# A nanobody against a Hymenobacter DUF190 domain-containing protein

Target sequence: MATLQPAQLLRLYVSEQDKHQHQPLYEALVYAARQAGLAGATVTKGVLGFGAQGQVESAKLLTLVENLPLVLDFVDSPAAIARFLPEVERLFSEAGSGGLLTLTEVQAAHY

Starting nanobody (VHH): EVQLVESGGGVVQPGGSLRLSCVASRITISSNTMAWYRQTPGNQRDWLATIYSNGDAYYADSVKGRFTVSRDNAKNTVYLQMNSLRPEDTALYYCRDFNNGYWGQGTLVTVSS

Structure prediction before any mutation:
Amino acid sequence: MATLQPAQLLRLYVSEQDKHQHQPLYEALVYAARQAGLAGATVTKGVLGFGAQGQVESAKLLTLVENLPLVLDFVDSPAAIARFLPEVERLFSEAGSGGLLTLTEVQAAHY
Amino acid sequence: EVQLVESGGGVVQPGGSLRLSCVASRITISSNTMAWYRQTPGNQRDWLATIYSNGDAYYADSVKGRFTVSRDNAKNTVYLQMNSLRPEDTALYYCRDFNNGYWGQGTLVTVSS
């Protein structure tokens, strides 16, 4: 029987055009999560949007011709997310990119 | 100016203890996820510990059992208690606010005879 356990939902908002070392930043983030042993990662591509929520500053992403927002979700134990957060920060720093990071306490069960 | 200011570093002998402080100004960190890192010359910053806003803390294996992170929200401060210090703990120690993206200037810890 699956049992709900405390977990953290890490949600990242990035631009499709952000890059890390010659590849898309969102791909680098997914691969880093896999290397860190996280249970999974999901990328959602927005088909239309404007203005990030969660108090993104005035240096908002400039939407060029095809620069859609991406949302990355990682759900895992609080310990796994705590270990992964430094990797997220490093990748954003190395990419020279801004973005939005949110953390939400949830309960989760694996089936 | 928004600042994170680390303090409490110094020179100690192996086996000694130090308590580092990180005080925030111009922002309130009571709802923020905070962390401690350290850095030796020529290397990337190493993550040591994270403390969530609810007070739950998680540690890198290299310091687990020796270091304790805590917070005092009334003083807008995060602490790192370092016990059983070793020469390899010699580094510049940084406080990090994940919510606002700020780093402090660091406080130097030297562990030597």

## The site

The site on this DUF190 protein combined a helical stretch, P78 to E94, with the strand residues Q8, L101, L103 and E105. Numbering is sequential along each chain and follows no antibody scheme. The structures are models, and every statement about binding here rests on calculation, with no experiment behind it.

At the start, the binder's CDR2 residues T50, Y52 and Y58 lay against the stretch from target P78 to A82. T33 in CDR1 met target L103, while R96 and F98 in CDR3 met target E89. Framework residues Y37 and W47 rested on target P86. A script chose the changes, and each variant was built on the running best and compared with it.

## The CDR2 and CDR3 contacts

The first variant, Y58H with F98W, came out behind in the prediction. Binder Y58 had covered target P78, A79 and A82, and F98 had rested on target L85 and E89. The variant had no reliable pose. A smaller, more polar ring at 58 or a bulkier one at 98 may have fitted poorly, and neither was kept.

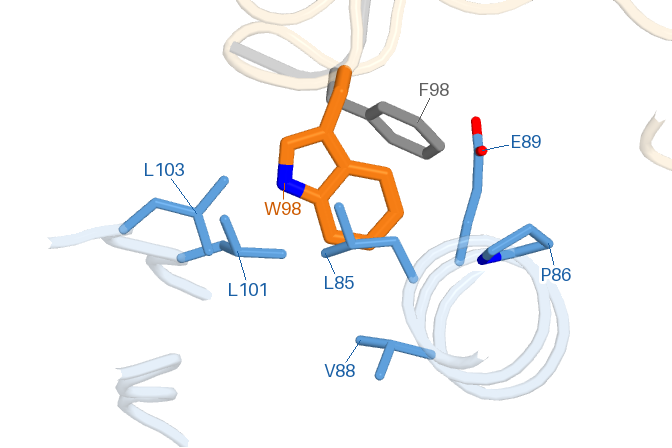
F98W overlaid on the earlier pose near target L85 and E89, with the old side chain gray, the new one orange and target residues blue. Only one of the repeated predictions is pictured each time, with dashes for its possible hydrogen bonds; only those that persist from model to model count as bonds in the text.

S31N, Y52F and F98Y together scored above the starting design and became the running best. Without a hydroxyl, binder F52 gave up the hydrogen bonds to the backbone of target P78 and A82, but still packed against both and against Q8 and L103. Y98 kept target L85 and lost E89, and position 31 made no steady contact before or after. Elsewhere, binder N54 gained packing on target E105, while D61 lost its salt bridge to target R83. The contacts did not clearly explain the gain.

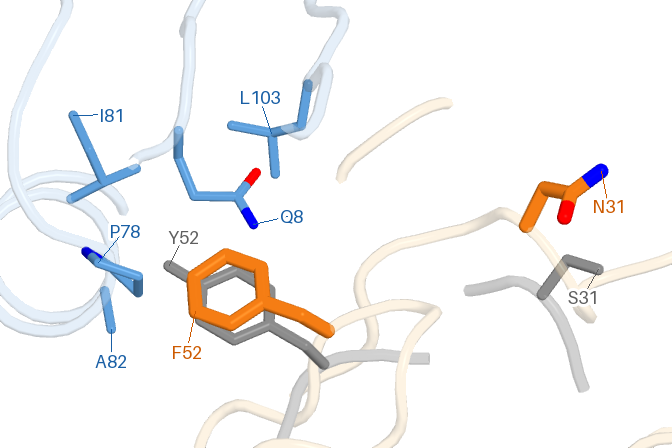
Y52F and S31N, shown with target Q8, P78, I81, A82 and L103.

With F52M and N54H, predicted affinity was far lower. The binder's F52 ring had bridged the target's helix and strands, and N54 had hydrogen-bonded to target E105. No dependable pose remained. Flexible methionine may have been a poor substitute for a flat ring, or histidine may have spoiled the polar contact.

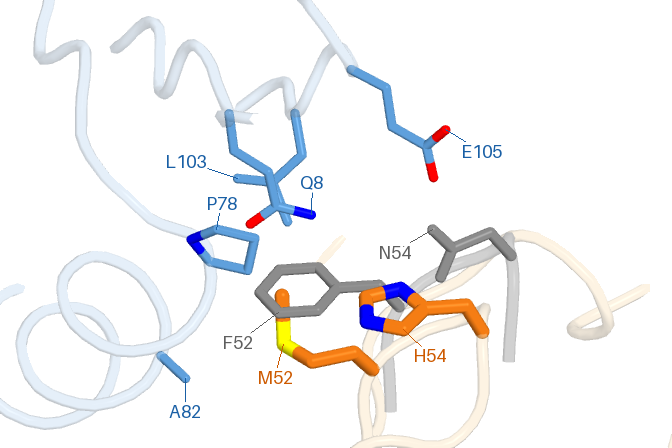
F52M and N54H beside target P78, A82, L103 and E105.

F52Y with N99L was favored by the calculation, and both changes were carried forward. Binder Y52 regained its hydrogen bonds to the target backbone but lost L103. In CDR3, N99 had made no steady contact, whereas L99 reached target L101. Pairing two leucines plausibly extended the nonpolar interface, although its effect was not separated from that of the restored hydroxyl.

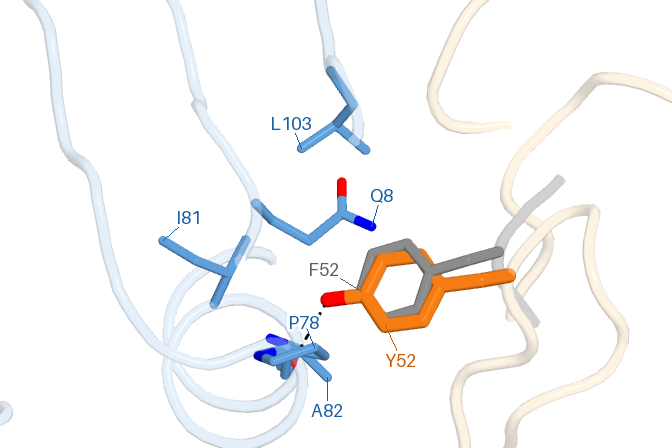
F52Y among target Q8, P78, I81, A82 and L103.

The variant carrying N54D, Y98F and L99N was far inferior by the score. Binder N54 had only grazed target E105, while Y98 and L99 had met target L85 and L101. The model could not place the variant with confidence. F98 and N99 had both been present in the starting complex, which suggests that the new aspartate was repelled by target E105, though losing the leucine may also have mattered.

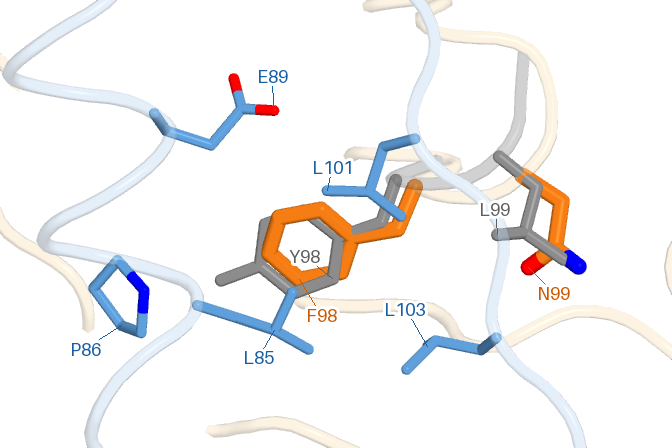
Y98F and L99N near target L85, E89 and L101.

Y52F with R96H came out far ahead in the prediction and became the running best. Binder F52 again gave up the backbone hydrogen bonds, this time recovering target L103 and adding I81. H96 still packed against target E89, without the salt bridge that arginine had made. Closer nonpolar packing may have outweighed the lost polar bonds. However, opposite swaps at 52 had now each accompanied a gain, so phenylalanine alone could not take the credit.

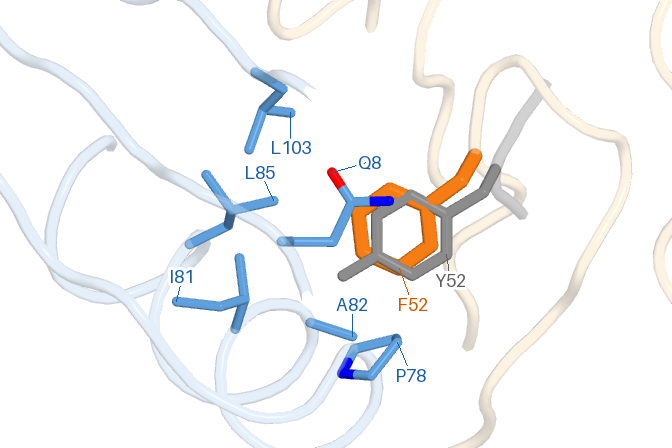
Y52F with target P78, I81, A82 and L103.

## The helix face and the neighbouring strands

F52Y, Y58R and Y98F scored far below the running best. The binder's three original rings had covered much of the target helix from P78 to L85, and the variant had no convincing pose. Since Y52 and F98 had both worked in earlier models, arginine was the likeliest cause: it put a long, charged chain where a ring had lain over proline and alanines.

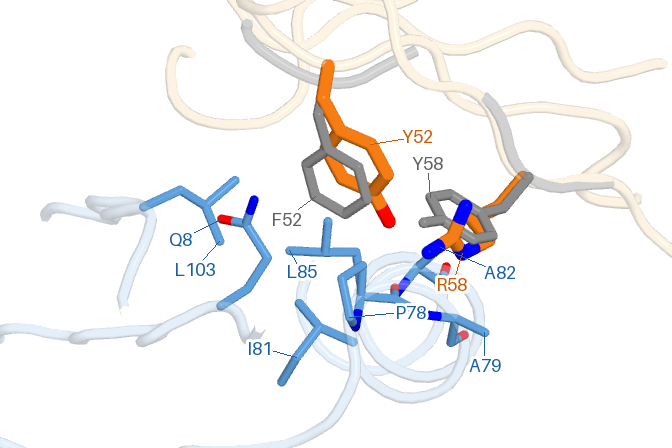
F52Y and Y58R superimposed on the earlier pose, with target P78, A79, I81 and A82.

The calculation strongly disfavored T33K with H96R. Binder T33 had touched target L103 and H96 had touched target E89, but the variant's placement was uncertain. Arginine at 96 had been accommodated before, so suspicion fell on lysine, whose charge would be costly to bury beside a leucine.

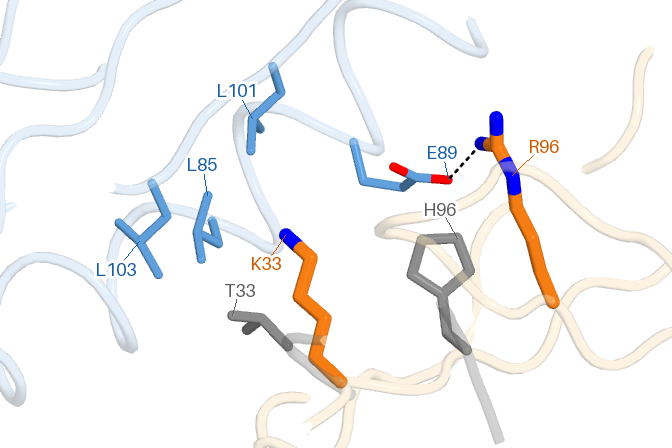
T33K and H96R with target L85, E89, L101 and L103.

For T33I with T50I, predicted affinity was much lower, although a pose was retained. Binder I33 kept target L103 and added L85, while position 50 shifted from target A82 to L85. Binder Q44 gained a hydrogen bond to target E94, but W47 lost target A82 and R83, and F52 lost target P78. The larger side chains seem to have displaced the binder along the helix, so that new hydrophobic contacts came at the expense of existing ones.

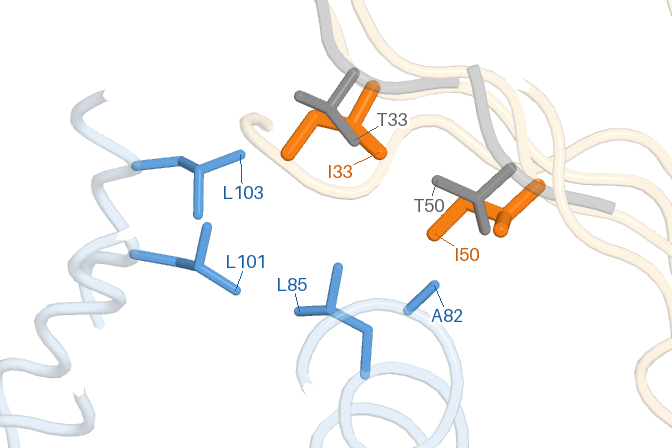
T33I and T50I beside target A82, L85, L101 and L103.

Y58E, H96S and Y98M together fell far behind in the prediction. They removed the binder's rings from the target's P78 patch, from E89 and from L85, and no reliable pose emerged. Glutamate offered charge to a nonpolar surface and serine had little reach, so several losses may have compounded.

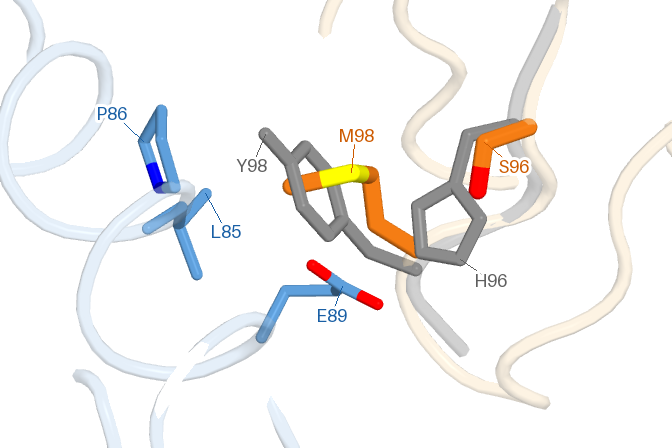
Y98M and H96S laid onto the earlier pose near target L85, P86 and E89.

A variant confined to CDR2, with S53T, N54L and Y58I, was far inferior by the score. Binder S53 had brushed target E105 and N54 had packed against it, while Y58 lay on the helix. The new contacts could not be established. Leucine would offer the glutamate no polar partner, and isoleucine, though hydrophobic, may not have covered the helix as a ring did.

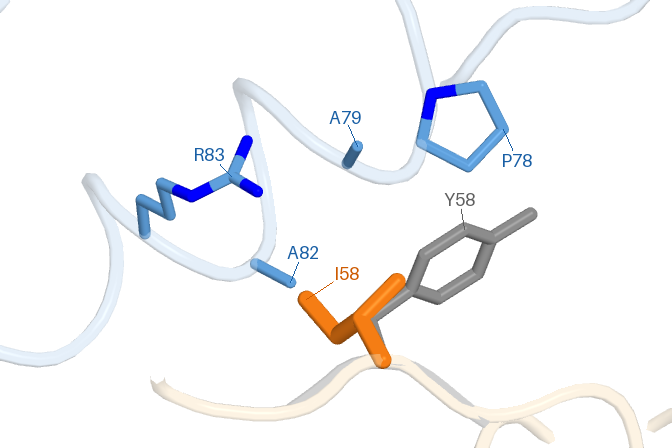
Y58I overlaid on the earlier pose with target P78, A79, A82 and R83.

S53R, N54S and Y98K also scored far below the running best. Binder positions 53 and 54 had bordered target E105, and Y98 had rested on target L85. Positive charges near target E105 and E89 might have looked complementary, yet no trustworthy pose formed. Any attraction was perhaps too small to repay the loss of the ring over L85.

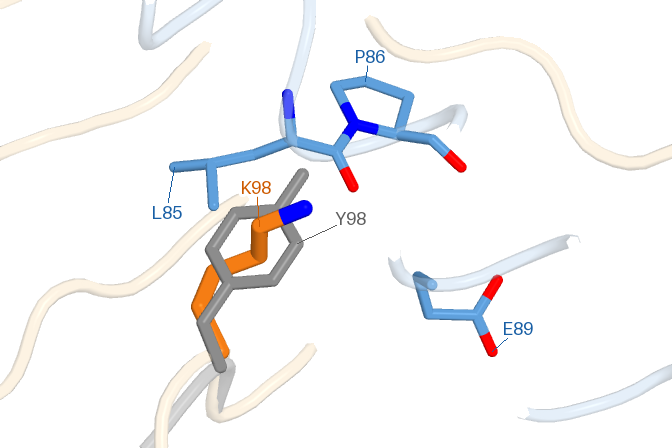
Y98K placed on the earlier pose near target L85, P86 and E89.

## The CDR2 rings and the surface around target L85

F52P with Y58N was heavily disfavored by the calculation. The binder's two rings had shared target P78 and A82, and without them the model found no dependable arrangement. Both replacements offered much less surface, and proline may also have distorted the backbone of CDR2.

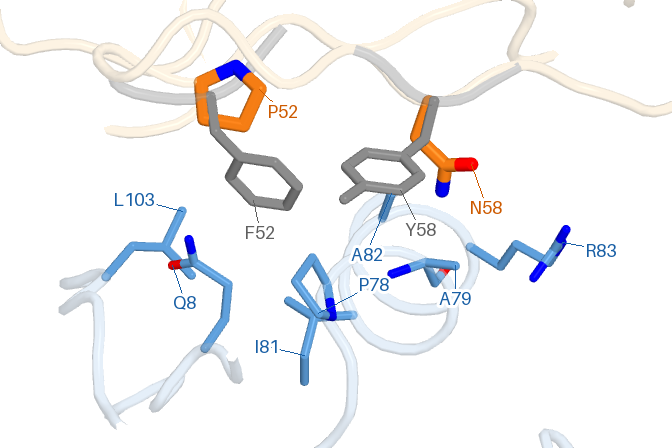
F52P and Y58N superimposed on the earlier pose, with target P78, A79, A82 and L103.

Predicted affinity dropped sharply with T33Y and Y58V, and the pose became uncertain. The pair put a large ring where binder T33 had met target L103, and a short branch where Y58 had covered the helix. Crowding at the first position and a gap at the second were both plausible.

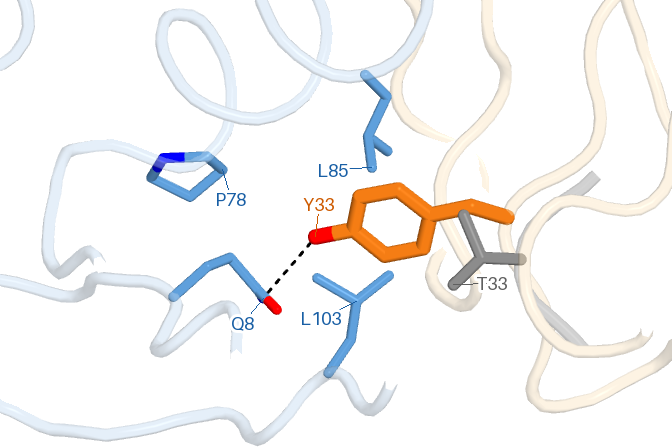
T33Y with target Q8, P78, L85 and L103.

F52G, Y59F and Y98W came out far behind in the prediction, with no settled pose. Glycine removed the binder side chain that had reached target I81 and L103, while tryptophan added bulk over target L85. Binder Y59 had made no steady contact, so the other two changes were the more likely causes.

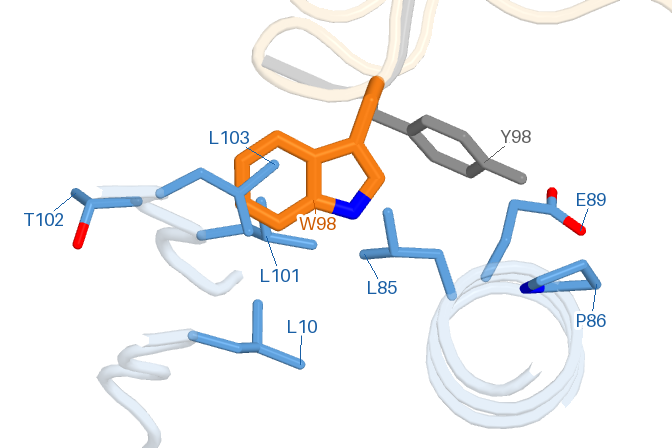
Y98W laid onto the earlier pose near target L85, E89, L101 and L103.

The combination of T33I, F52G and Y59L scored far lower than the running best. Binder T33 and F52 had both touched target L103, whereas Y59 had no lasting contact. I33 had allowed a pose earlier, but here none was reliable, which points to the missing ring at 52 without excluding an effect of L59.

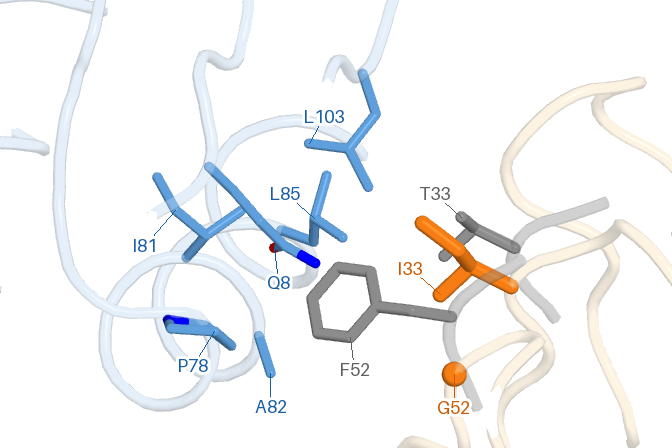
F52G and T33I beside target P78, I81, L85 and L103.

F52L with Y58K was far inferior by the score. The pair again replaced both binder rings over target P78 and A82, and the variant could not be positioned confidently. Leucine preserved hydrophobicity but not the flat shape, while lysine brought a positive charge toward target R83. Either could have been responsible.

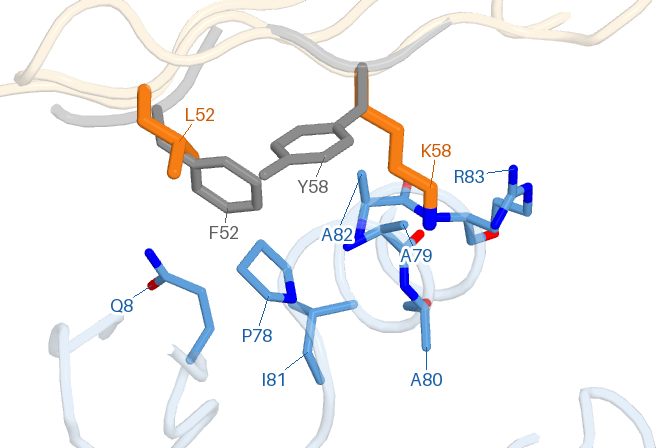
F52L and Y58K overlaid on the earlier pose, with target P78, A79, A82 and R83.

The calculation strongly disfavored Y58R with Y98P. The binder's tyrosines had covered the target's P78 patch and L85, and no credible pose survived their removal. Arginine again seemed ill suited to the nonpolar patch, and proline may have reshaped CDR3.

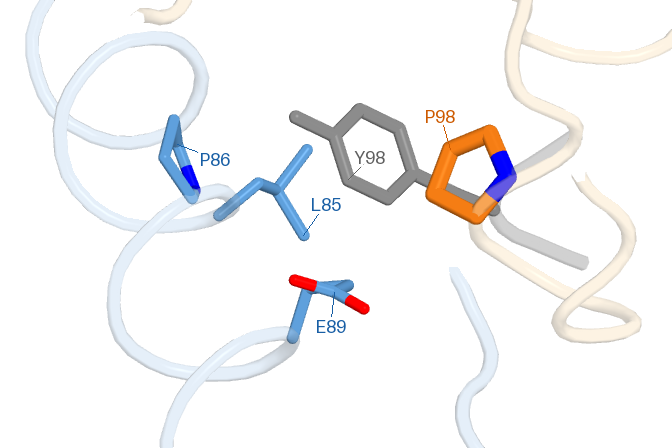
Y98P superimposed on the earlier pose near target L85, P86 and E89.

T50V with Y98L gave a much lower predicted affinity and no reliable pose. Binder T50 had met target A82, and Y98 had met target L85. Valine is about the size of threonine, so simple crowding was an unlikely explanation. The threonine hydroxyl or the tyrosine ring may have mattered in ways the contacts did not reveal.

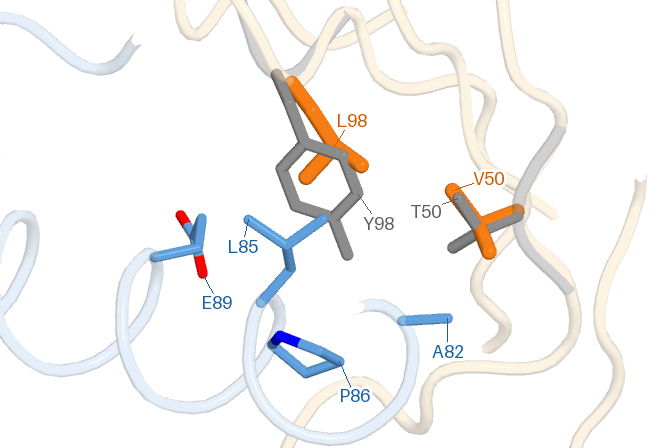
Y98L and T50V with target A82, L85, P86 and E89.

## The whole interface

The best design overall was the one reached with Y52F and R96H, which also carried S31N, F98Y and N99L. It came out far ahead of the start in the prediction, although its modelled interface was only moderately confident.

Final nanobody: EVQLVESGGGVVQPGGSLRLSCVASRITISNNTMAWYRQTPGNQRDWLATIFSNGDAYYADSVKGRFTVSRDNAKNTVYLQMNSLRPEDTALYYCHDYLNGYWGQGTLVTVSS

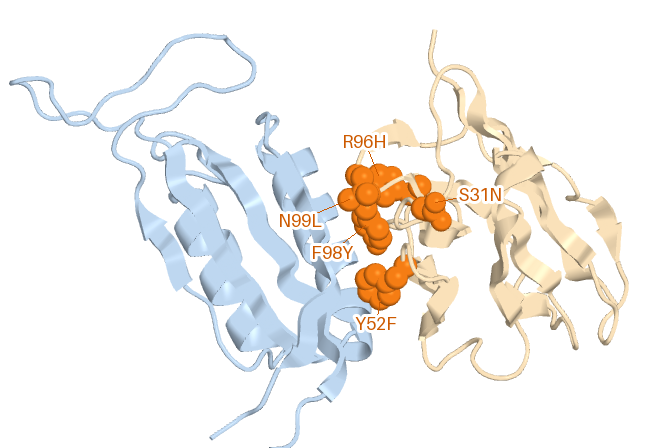
The final complex, with the target pale blue, the binder pale orange and the side chains that differ from the start as orange spheres.

The predictions favored broad packing across the target's helix and adjoining strands. Binder position 52 suited an aromatic ring over target Q8, P78 and A82, with phenylalanine also reaching I81 and L103 in the best design. Y58 covered target P78, A79 and A82, and every variant that replaced it lost a reliable pose. In CDR3, the favored combination put tyrosine at 98 on target L85, leucine at 99 on target L101 and histidine at 96 on target E89, with no need for a salt bridge.

Around these, the predictions favored keeping the binder's small threonines at 33 and 50, against target L103 and A82, and its neutral, polar N54 beside target E105. The binder's framework supplied further aromatic contacts that were never varied: Y37 on target P86, W47 on target A82, R83 and P86, and W103 on target E89.

The calculations argued against nonaromatic residues at binder positions 52, 58 and 98, tryptophan at 98, extra bulk at 33 and 50, and new charges facing the nonpolar surface or an acid beside target E105. Every variant combined several changes, so these preferences are inferences from combinations, and none was established for a single residue alone.